# Mutational analysis of a nanobody against an Oryzomicrobium DNA transformation protein

Target, a DNA transformation protein from Oryzomicrobium: MPDDDLTWLLDRLAPLGRVSARRMFGSRGLYCDGVFFAIYSDGQLYLKADDGNRDDFTRLGLTPLTFQAPSGRVQVLPYYPLPDEAADDDGALWRWCRSAIAAGLRRGRPTPGQRGRHRTATADPT

Starting nanobody (VHH), numbered sequentially along the chain: DVQLQESGGGLVQAGGSLRLSCAASGSISFILAMGWWRQAPGKEREFVARIRFDGSINLADSVKGRFTISIDSAENTLALQMNRLKPEDTAVYYCFADWDRKYWGQGTQVTVSS

Modelled complex:
Amino acid sequence: MPDDDLTWLLDRLAPLGRVSARRMFGSRGLYCDGVFFAIYSDGQLYLKADDGNRDDFTRLGLTPLTFQAPSGRVQVLPYYPLPDEAADDDGALWRWCRSAIAAGLRRGRPTPGQRGRHRTATADPT
Amino acid sequence: DVQLQESGGGLVQAGGSLRLSCAASGSISFILAMGWWRQAPGKEREFVARIRFDGSINLADSVKGRFTISIDSAENTLALQMNRLKPEDTAVYYCFADWDRKYWGQGTQVTVSS
């Protein structure tokens, strides 16, 4: 059932480029030409946002993907639900997904000295 | 709740390989990251590898080029492929997951003999 819905979505996204999904426990990550741009979870598509496109989502009253631990801790991810206008309008779907792909491309750009760093054993006590 | 079960540990000669697995069970709709930490006798727990929900990977410098972290595409399991093992890799390896809180497995022993 969920794979059928995702397959149909991937078919609708084909004009964007080489679109694929990879499993990530309980969800799927979507890539276009190798660029991670969206999360598909529980039948919902969540689009990557950054400072460059966040206002487009918040103007529509959309709130970012969150989940809450029993302890009250809230984790907020910079991913917003696909706007309703895209449900039956492929042009809107592609426009919103291109916005997310652009956010993914901006994140992938290296900054001097930052992207080559790795966490060390001394830096992560979790 | 999420429960983690490691497997694949054991005894191996230096230069050998092992593949660790971590199966997550429970109601799992989303996980931020999964990975591995290890603890050798008399030492503090140290980070080994992490894969985030967006596919980004971090490896400790001490294992780069030798260890690979992945999600098994056929199963909902985390894997750690450990190649060219050294006696200094001997430790208990703990799977972890970030979801609504941090979850830890009970650990699996890896022993690398010289």
């Amino acid at each position: 059932m969920p794979d059928d819905d995702l397959t149909w979505l991937l078919d609708r996204l084909a004009p964007l480029g080489r679109v694929s999904a990879r499993r990530m426990f309980g969800s799927r990550g979507l890539y276009c030409d190798g660029v991670f741009f969206a999360i598909y979870s529980d039948g919902q598509l969540y689009l990557k946002a950054d400072d460059g496109n966040r206002d487009d989502f918040t103007r529509l009253g959309l709130t970012p993907l969150t989940f809450q631990a029993p302890s009250g801790r809230v984790q907020v991810l910079p991913y917003y639900p696909l706007p309703d206008e895209a449900a039956d309008d492929d042009g809107a779907l592609w426009r919103w997904c291109r916005s997310a792909i652009a956010a993914g491309l901006r994140r992938g750009r290296p900054t001097p000295g930052q992207r080559g760093r790795h966490r060390t054993a001394t830096a992560d006590p979790t | 709740d999420v429960q983690l079960q490691e497997s694949g540990g054991g005894l191996v000669q230096a230069g050998g390989s092992l593949r660790l697995s971590c199966a997550a069970s429970g109601s799992i709709s989303f996980i931020l990251a999964m990975g591995w930490w290890r603890q050798a006798p008399g030492k503090e727990r140290e980070f080994v590898a992490r894969i985030r929900f967006d596919g980004s990977i971090n490896l400790a410098d001490s294992v780069k080029g030798r260890f690979t972290i992945s999600i098994d595409s056929a199963e909902n399991t985390l894997a750690l492929q450990m190649n060219r093992l050294k006696p200094e890799d001997t430790a208990v390896y703990y799977c972890f997951a970030d979801w609504d809180r941090k979850y830890w497995g009970q650990g699996t022993q890896v022993t690398v003999s010289s």

All structures and outcomes below were computed rather than measured, and real binding may differ.

## Trial 1: F30Y + F53V

F30Y + F53V was inferior to the starting design by the score. The mutations added a hydroxyl in CDR1 and removed an aromatic ring from CDR2. Neither design could be placed reliably on the target, so contacts offered no explanation.

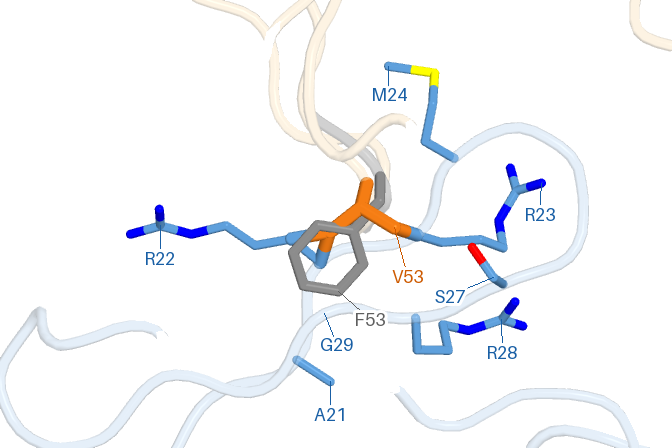
F53V near target R23, M24 and S27, with the old binder overlaid on the new pose (old side chain gray, new orange, target residues blue). In every panel, a dashed line is a polar contact in that particular model; only those that persist from model to model count as bonds in the text.

## Trial 2: I31L + R50K

I31L + R50K was predicted to be deleterious. These conservative changes kept a hydrophobic residue in CDR1 and a positive charge in CDR2. The pose remained uncertain, and the starting design stayed the current lead.

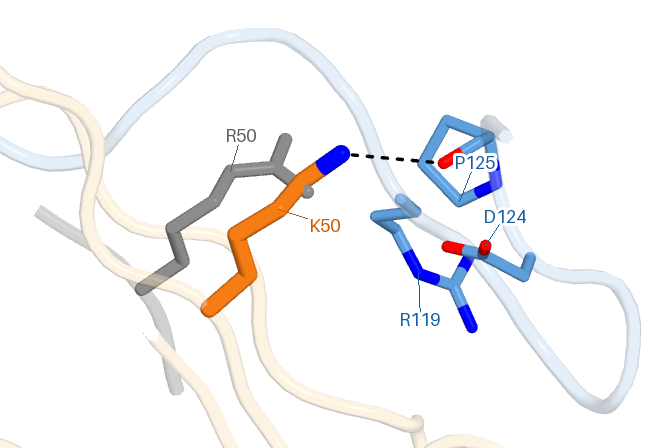
R50K with target R119, D124 and P125.

## Trial 3: I28L + S29K

I28L + S29K gave a predicted gain and became the current lead. A defined pose emerged, with CDR1 L28 resting against target F25. Binder K29 formed a backbone-to-backbone hydrogen bond with F25 and a salt bridge with target D42. Lysine supplied reach and charge that serine lacked, which plausibly helped anchor the loop, although the two mutations were not tested separately.

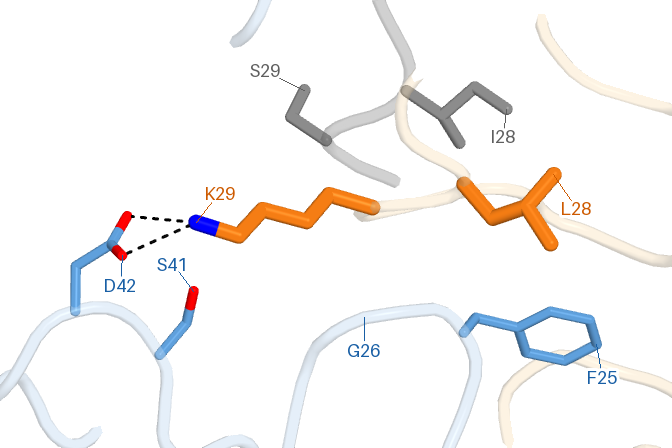
S29K and I28L with target F25, G26, S41 and D42, the old binder overlaid on the new pose.

## Trial 4: R50V + F53M

R50V + F53M in CDR2 was predicted to stabilize the complex greatly and was carried forward. Binder R50 had formed a salt bridge with target D124 and a hydrogen bond to the P125 backbone, whereas V50 simply lay against P125. Binder F53 had contacted target M24, F25, F36, I39 and Y79. M53 kept M24, I39 and Y79, gave up the phenylalanines and reached L77.

Flexible methionine may have fitted this hydrophobic patch better than a rigid ring. Binder R52 also no longer sat close to target R107, probably easing repulsion between positive charges.

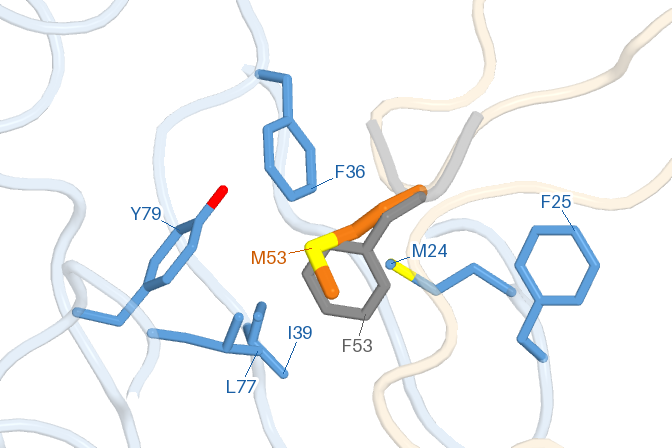
F53M among target M24, F25, F36, I39, L77 and Y79.

## Trial 5: K29A + V50R

K29A + V50R was expected to reduce affinity. Binder A29 only grazed target F25, G26 and F67, lacking lysine's backbone hydrogen bond and D42 salt bridge. The restored R50 contacted target P125, as valine had, without regaining its salt bridge. Binder R52 again approached target R107, and binder F30 lost target L77. Poorer charge matching at both loops may explain the loss.

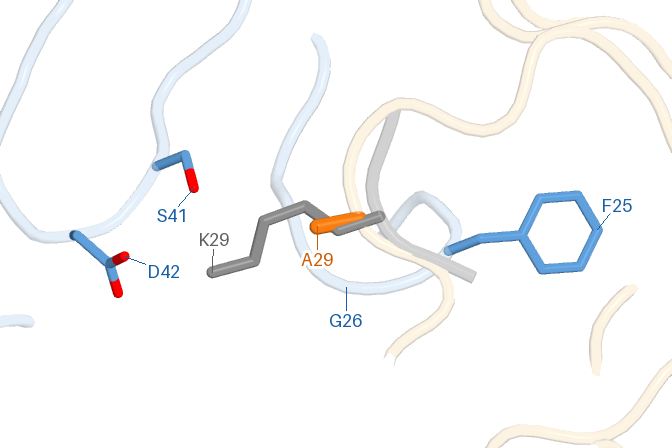
K29A with target F25, G26, S41 and D42.

## Trial 6: L28M + Y103K

A large predicted loss followed L28M + Y103K, and the pose became uncertain. In the current lead, L28 lay against target F25, while CDR3 Y103 contacted target P70 and hydrogen-bonded to the S71 backbone. Lysine offers no flat ring to set against proline, but the change beside F25 could also have contributed.

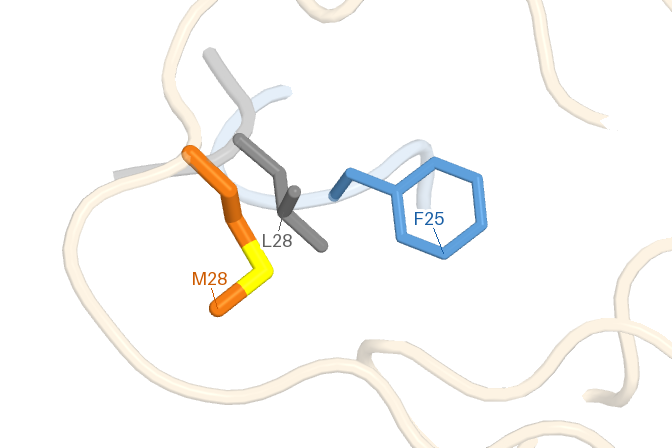
L28M beside target F25.

## Trial 7: D54M + D100Q

D54M + D100Q was strongly deleterious in the prediction, leaving no reliable pose. CDR2 D54 had formed a salt bridge with target R107, contacted F36 and hydrogen-bonded through its backbone to Y31. CDR3 D100 had contacted target A69 and hydrogen-bonded to S71 and, through its backbone, to Q75. Replacing both short acidic side chains with longer neutral ones probably disturbed these polar anchors.

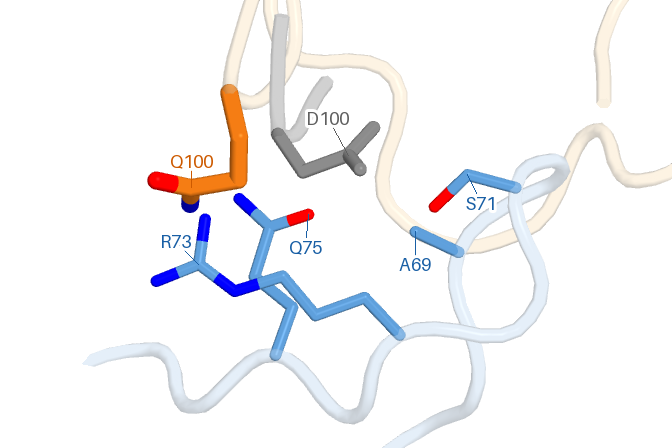
D100Q near target A69, S71, R73 and Q75, with the variant overlaid on the earlier pose.

## Trial 8: K29R + D100Y

K29R + D100Y was far inferior by the score. The variant could not be placed with confidence, whereas the current lead had linked K29 to target F25 and D42, and D100 to target S71 and Q75. Arginine preserved the positive charge, so a bulky tyrosine at position 100 was the likelier cause, though this was not isolated.

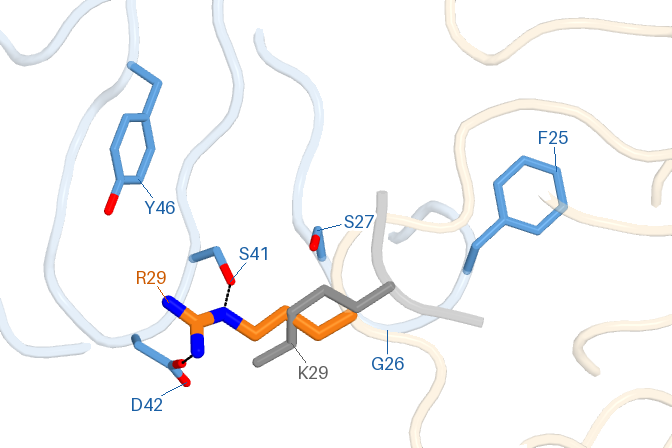
K29R with target F25, G26, S41, D42 and Y46.

## Trial 9: D100S + Y103F

D100S + Y103F was predicted to destabilize the complex severely, and the pose was again unresolved. Both original CDR3 residues had hydrogen-bonded to target S71. Serine removed aspartate's charge and shortened its reach, while phenylalanine kept tyrosine's ring without the hydroxyl. The result suggested that small size and polarity were not enough at position 100.

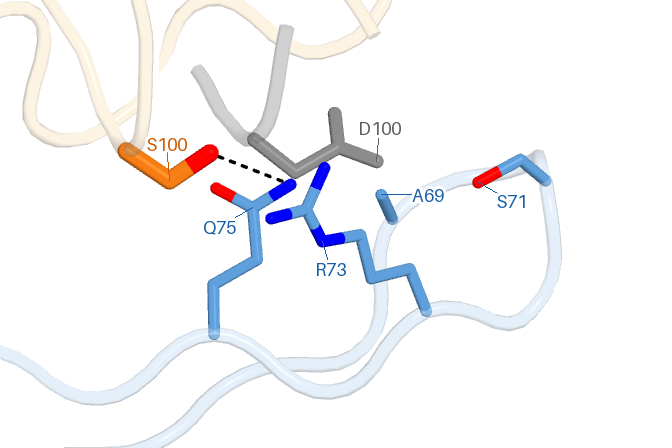
D100S with target A69, S71, R73 and Q75.

## Trial 10: I31V + R101K

I31V + R101K was predicted to be beneficial and became the current lead. CDR1 V31 lay against target F25, as isoleucine had, and CDR3 K101 brushed target S71, as arginine had. Both side chains became smaller while keeping their chemical character. The unchanged contacts did not explain the gain.

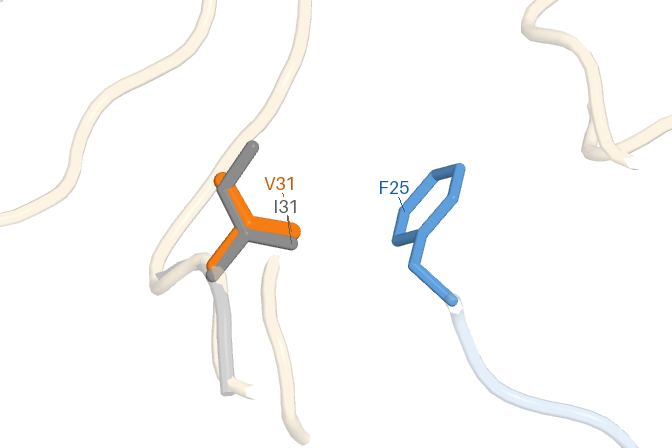
I31V beside target F25.

## Trial 11: R52K + D100K

R52K + D100K was expected to reduce affinity sharply and yielded no dependable pose. Binder R52 had only skimmed target T126, and lysine retained its charge. D100K, by contrast, reversed the charge of a residue engaged with target A69, S71 and Q75. With target R73 nearby, repulsion was a plausible contributor.

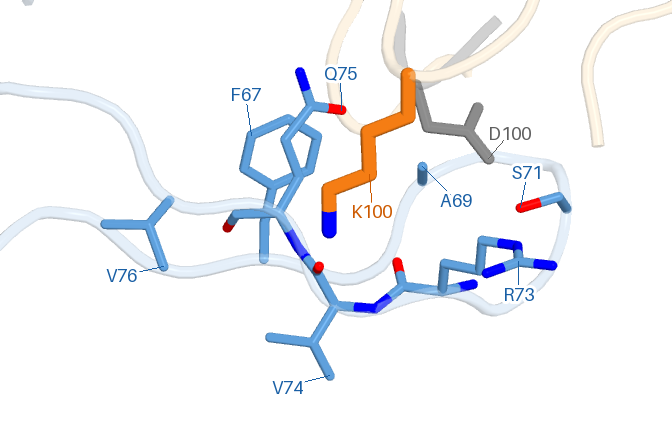
D100K near target A69, S71, R73 and Q75, with the variant overlaid on the earlier pose.

## Trial 12: K29F + L59I

K29F + L59I produced a large predicted loss. Binder F29 rested against target G26, but the F25 backbone hydrogen bond and D42 salt bridge were gone. The salt bridge between binder D54 and target R107 also disappeared. CDR2 position 59 made no persistent contact with either side chain, so removing the lysine probably mattered more, consistent with the variant carrying K29A.

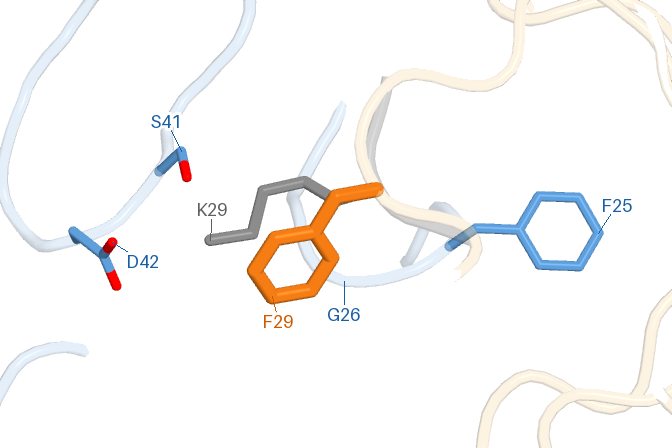
K29F with target F25, G26, S41 and D42.

## Trial 13: W99F + Y103F

W99F + Y103F in CDR3 was superior by the score and became the current lead. Like tryptophan, F99 contacted target F67 and P70 and hydrogen-bonded through its backbone to Q75. Binder F103 lost the hydrogen bond to target S71 but lay against both P70 and S71. The pose shifted: binder M53 gained target F36, while K29 lost its backbone hydrogen bond with target F25.

The smaller aromatic side chains may have let the nanobody settle more favorably. The tolerance of Y103F here also pointed to D100S as the main liability in trial 9.

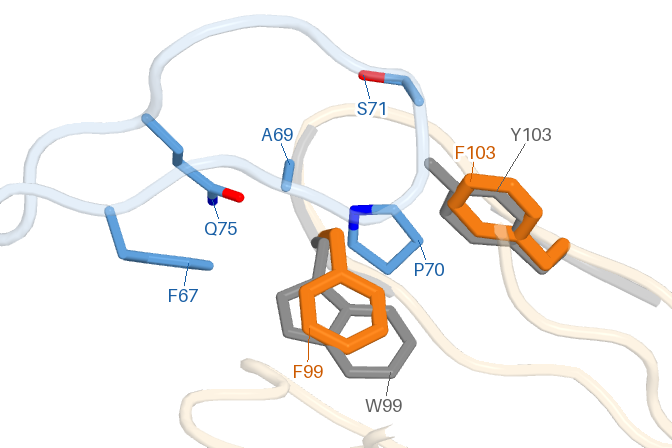
W99F and Y103F with target F67, A69, P70, S71 and Q75.

## Trial 14: F30I + G55L

F30I + G55L was predicted to be highly deleterious, and no well-defined pose remained. Binder F30 had spanned target S41, L65, F67 and L77, a surface that the smaller isoleucine might not cover. CDR2 G55 had only glanced off target Y31, but leucine could have crowded that spot or restricted the loop beside D54. Either mutation could have been responsible.

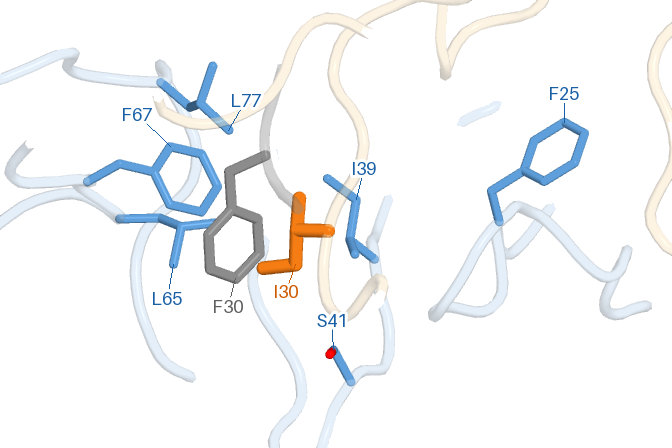
F30I among target F25, I39, S41, L65, F67 and L77.

## Trial 15: L32Q + R52E

The prediction for L32Q + R52E was a loss. CDR1 L32 had lightly touched target Q75 and L77, whereas Q32 sat more fully against L77. Binder R52 had grazed target R119, and E52 grazed R107 and R117 without forming a salt bridge. Binder M53 lost target F36, so disturbed hydrophobic packing may have outweighed any benefit from the charge reversal.

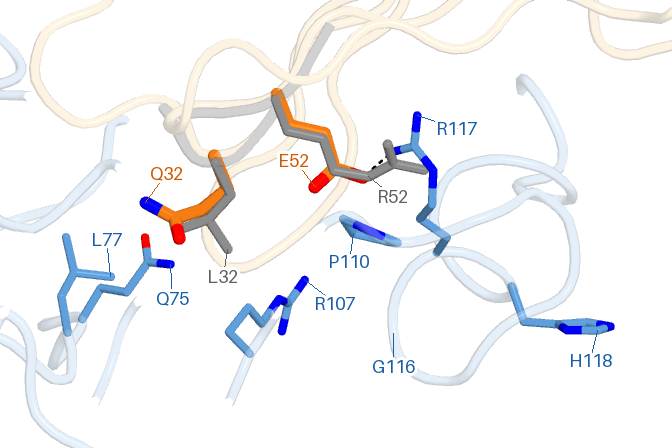
R52E and L32Q with target Q75, L77, R107 and R117.

## Trial 16: L32R + F99Y

L32R + F99Y was predicted to destabilize the complex and was not retained. Binder R32 made no lasting contact, giving up leucine's light touch on target Q75 and L77. Y99 kept target F67 and P70 and added A69, but lost the backbone hydrogen bond to Q75.

Binder K29 regained its backbone bond with target F25 but lost a hydrogen bond to S41. Framework I71 reached target M24, while binder M53 lost both M24 and F36. As in trial 15, a polar residue at position 32 accompanied poorer M53 packing, a possible shared cause.

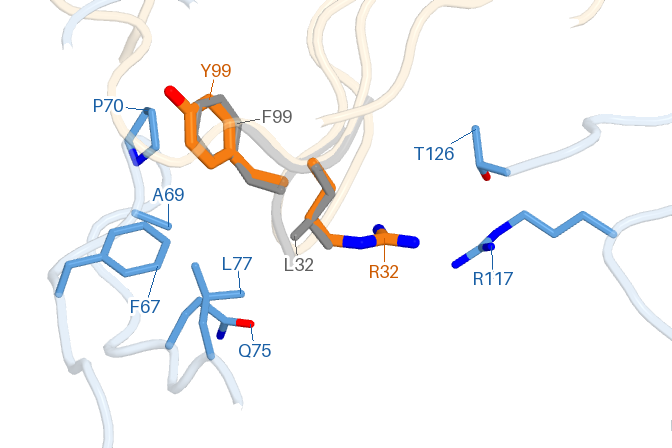
F99Y and L32R with target F67, A69, P70, Q75 and L77.

## Final design

The best design came from trial 13 and carried I28L + S29K + I31V + R50V + F53M + W99F + R101K + Y103F. It was far superior to the start by the score, with a confidently predicted interface.

Final sequence: DVQLQESGGGLVQAGGSLRLSCAASGSLKFVLAMGWWRQAPGKEREFVAVIRMDGSINLADSVKGRFTISIDSAENTLALQMNRLKPEDTAVYYCFADFDKKFWGQGTQVTVSS

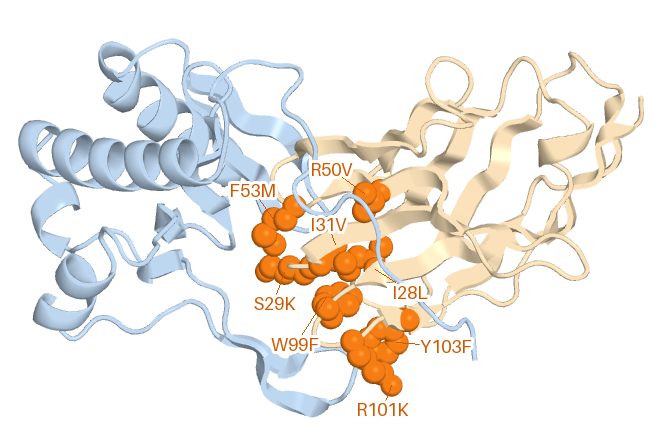
The final complex, with the target pale blue, the binder pale orange and side chains that differ from the start as orange spheres.

## What the predictions favored

The predictions favored hydrophobic packing flanked by matched charges. Binder L28, V31, M34, I71 and S73 surrounded target F25. Aromatic F30 covered target S41, L65, F67 and L77, and flexible M53 fitted against target M24, F36, I39, L77 and Y79. In CDR3, phenylalanines at 99 and 103 met target P70, with F99 also contacting F67.

The preferred polar anchors were lysine at binder position 29, facing target S41 and D42, and aspartates at 54 and 100. D54 paired with target R107. D100 formed a salt bridge with target R73 and hydrogen bonds with S71 and Q75, and every variant replacing it lost a reliable pose.

The predictions argued against replacing these anchors, shrinking F30, enlarging G55, placing polar side chains at 32 or lysine at 103, and bringing positive charge close to target R107. Because mutations were always tested in pairs, these single-position preferences remained inferences.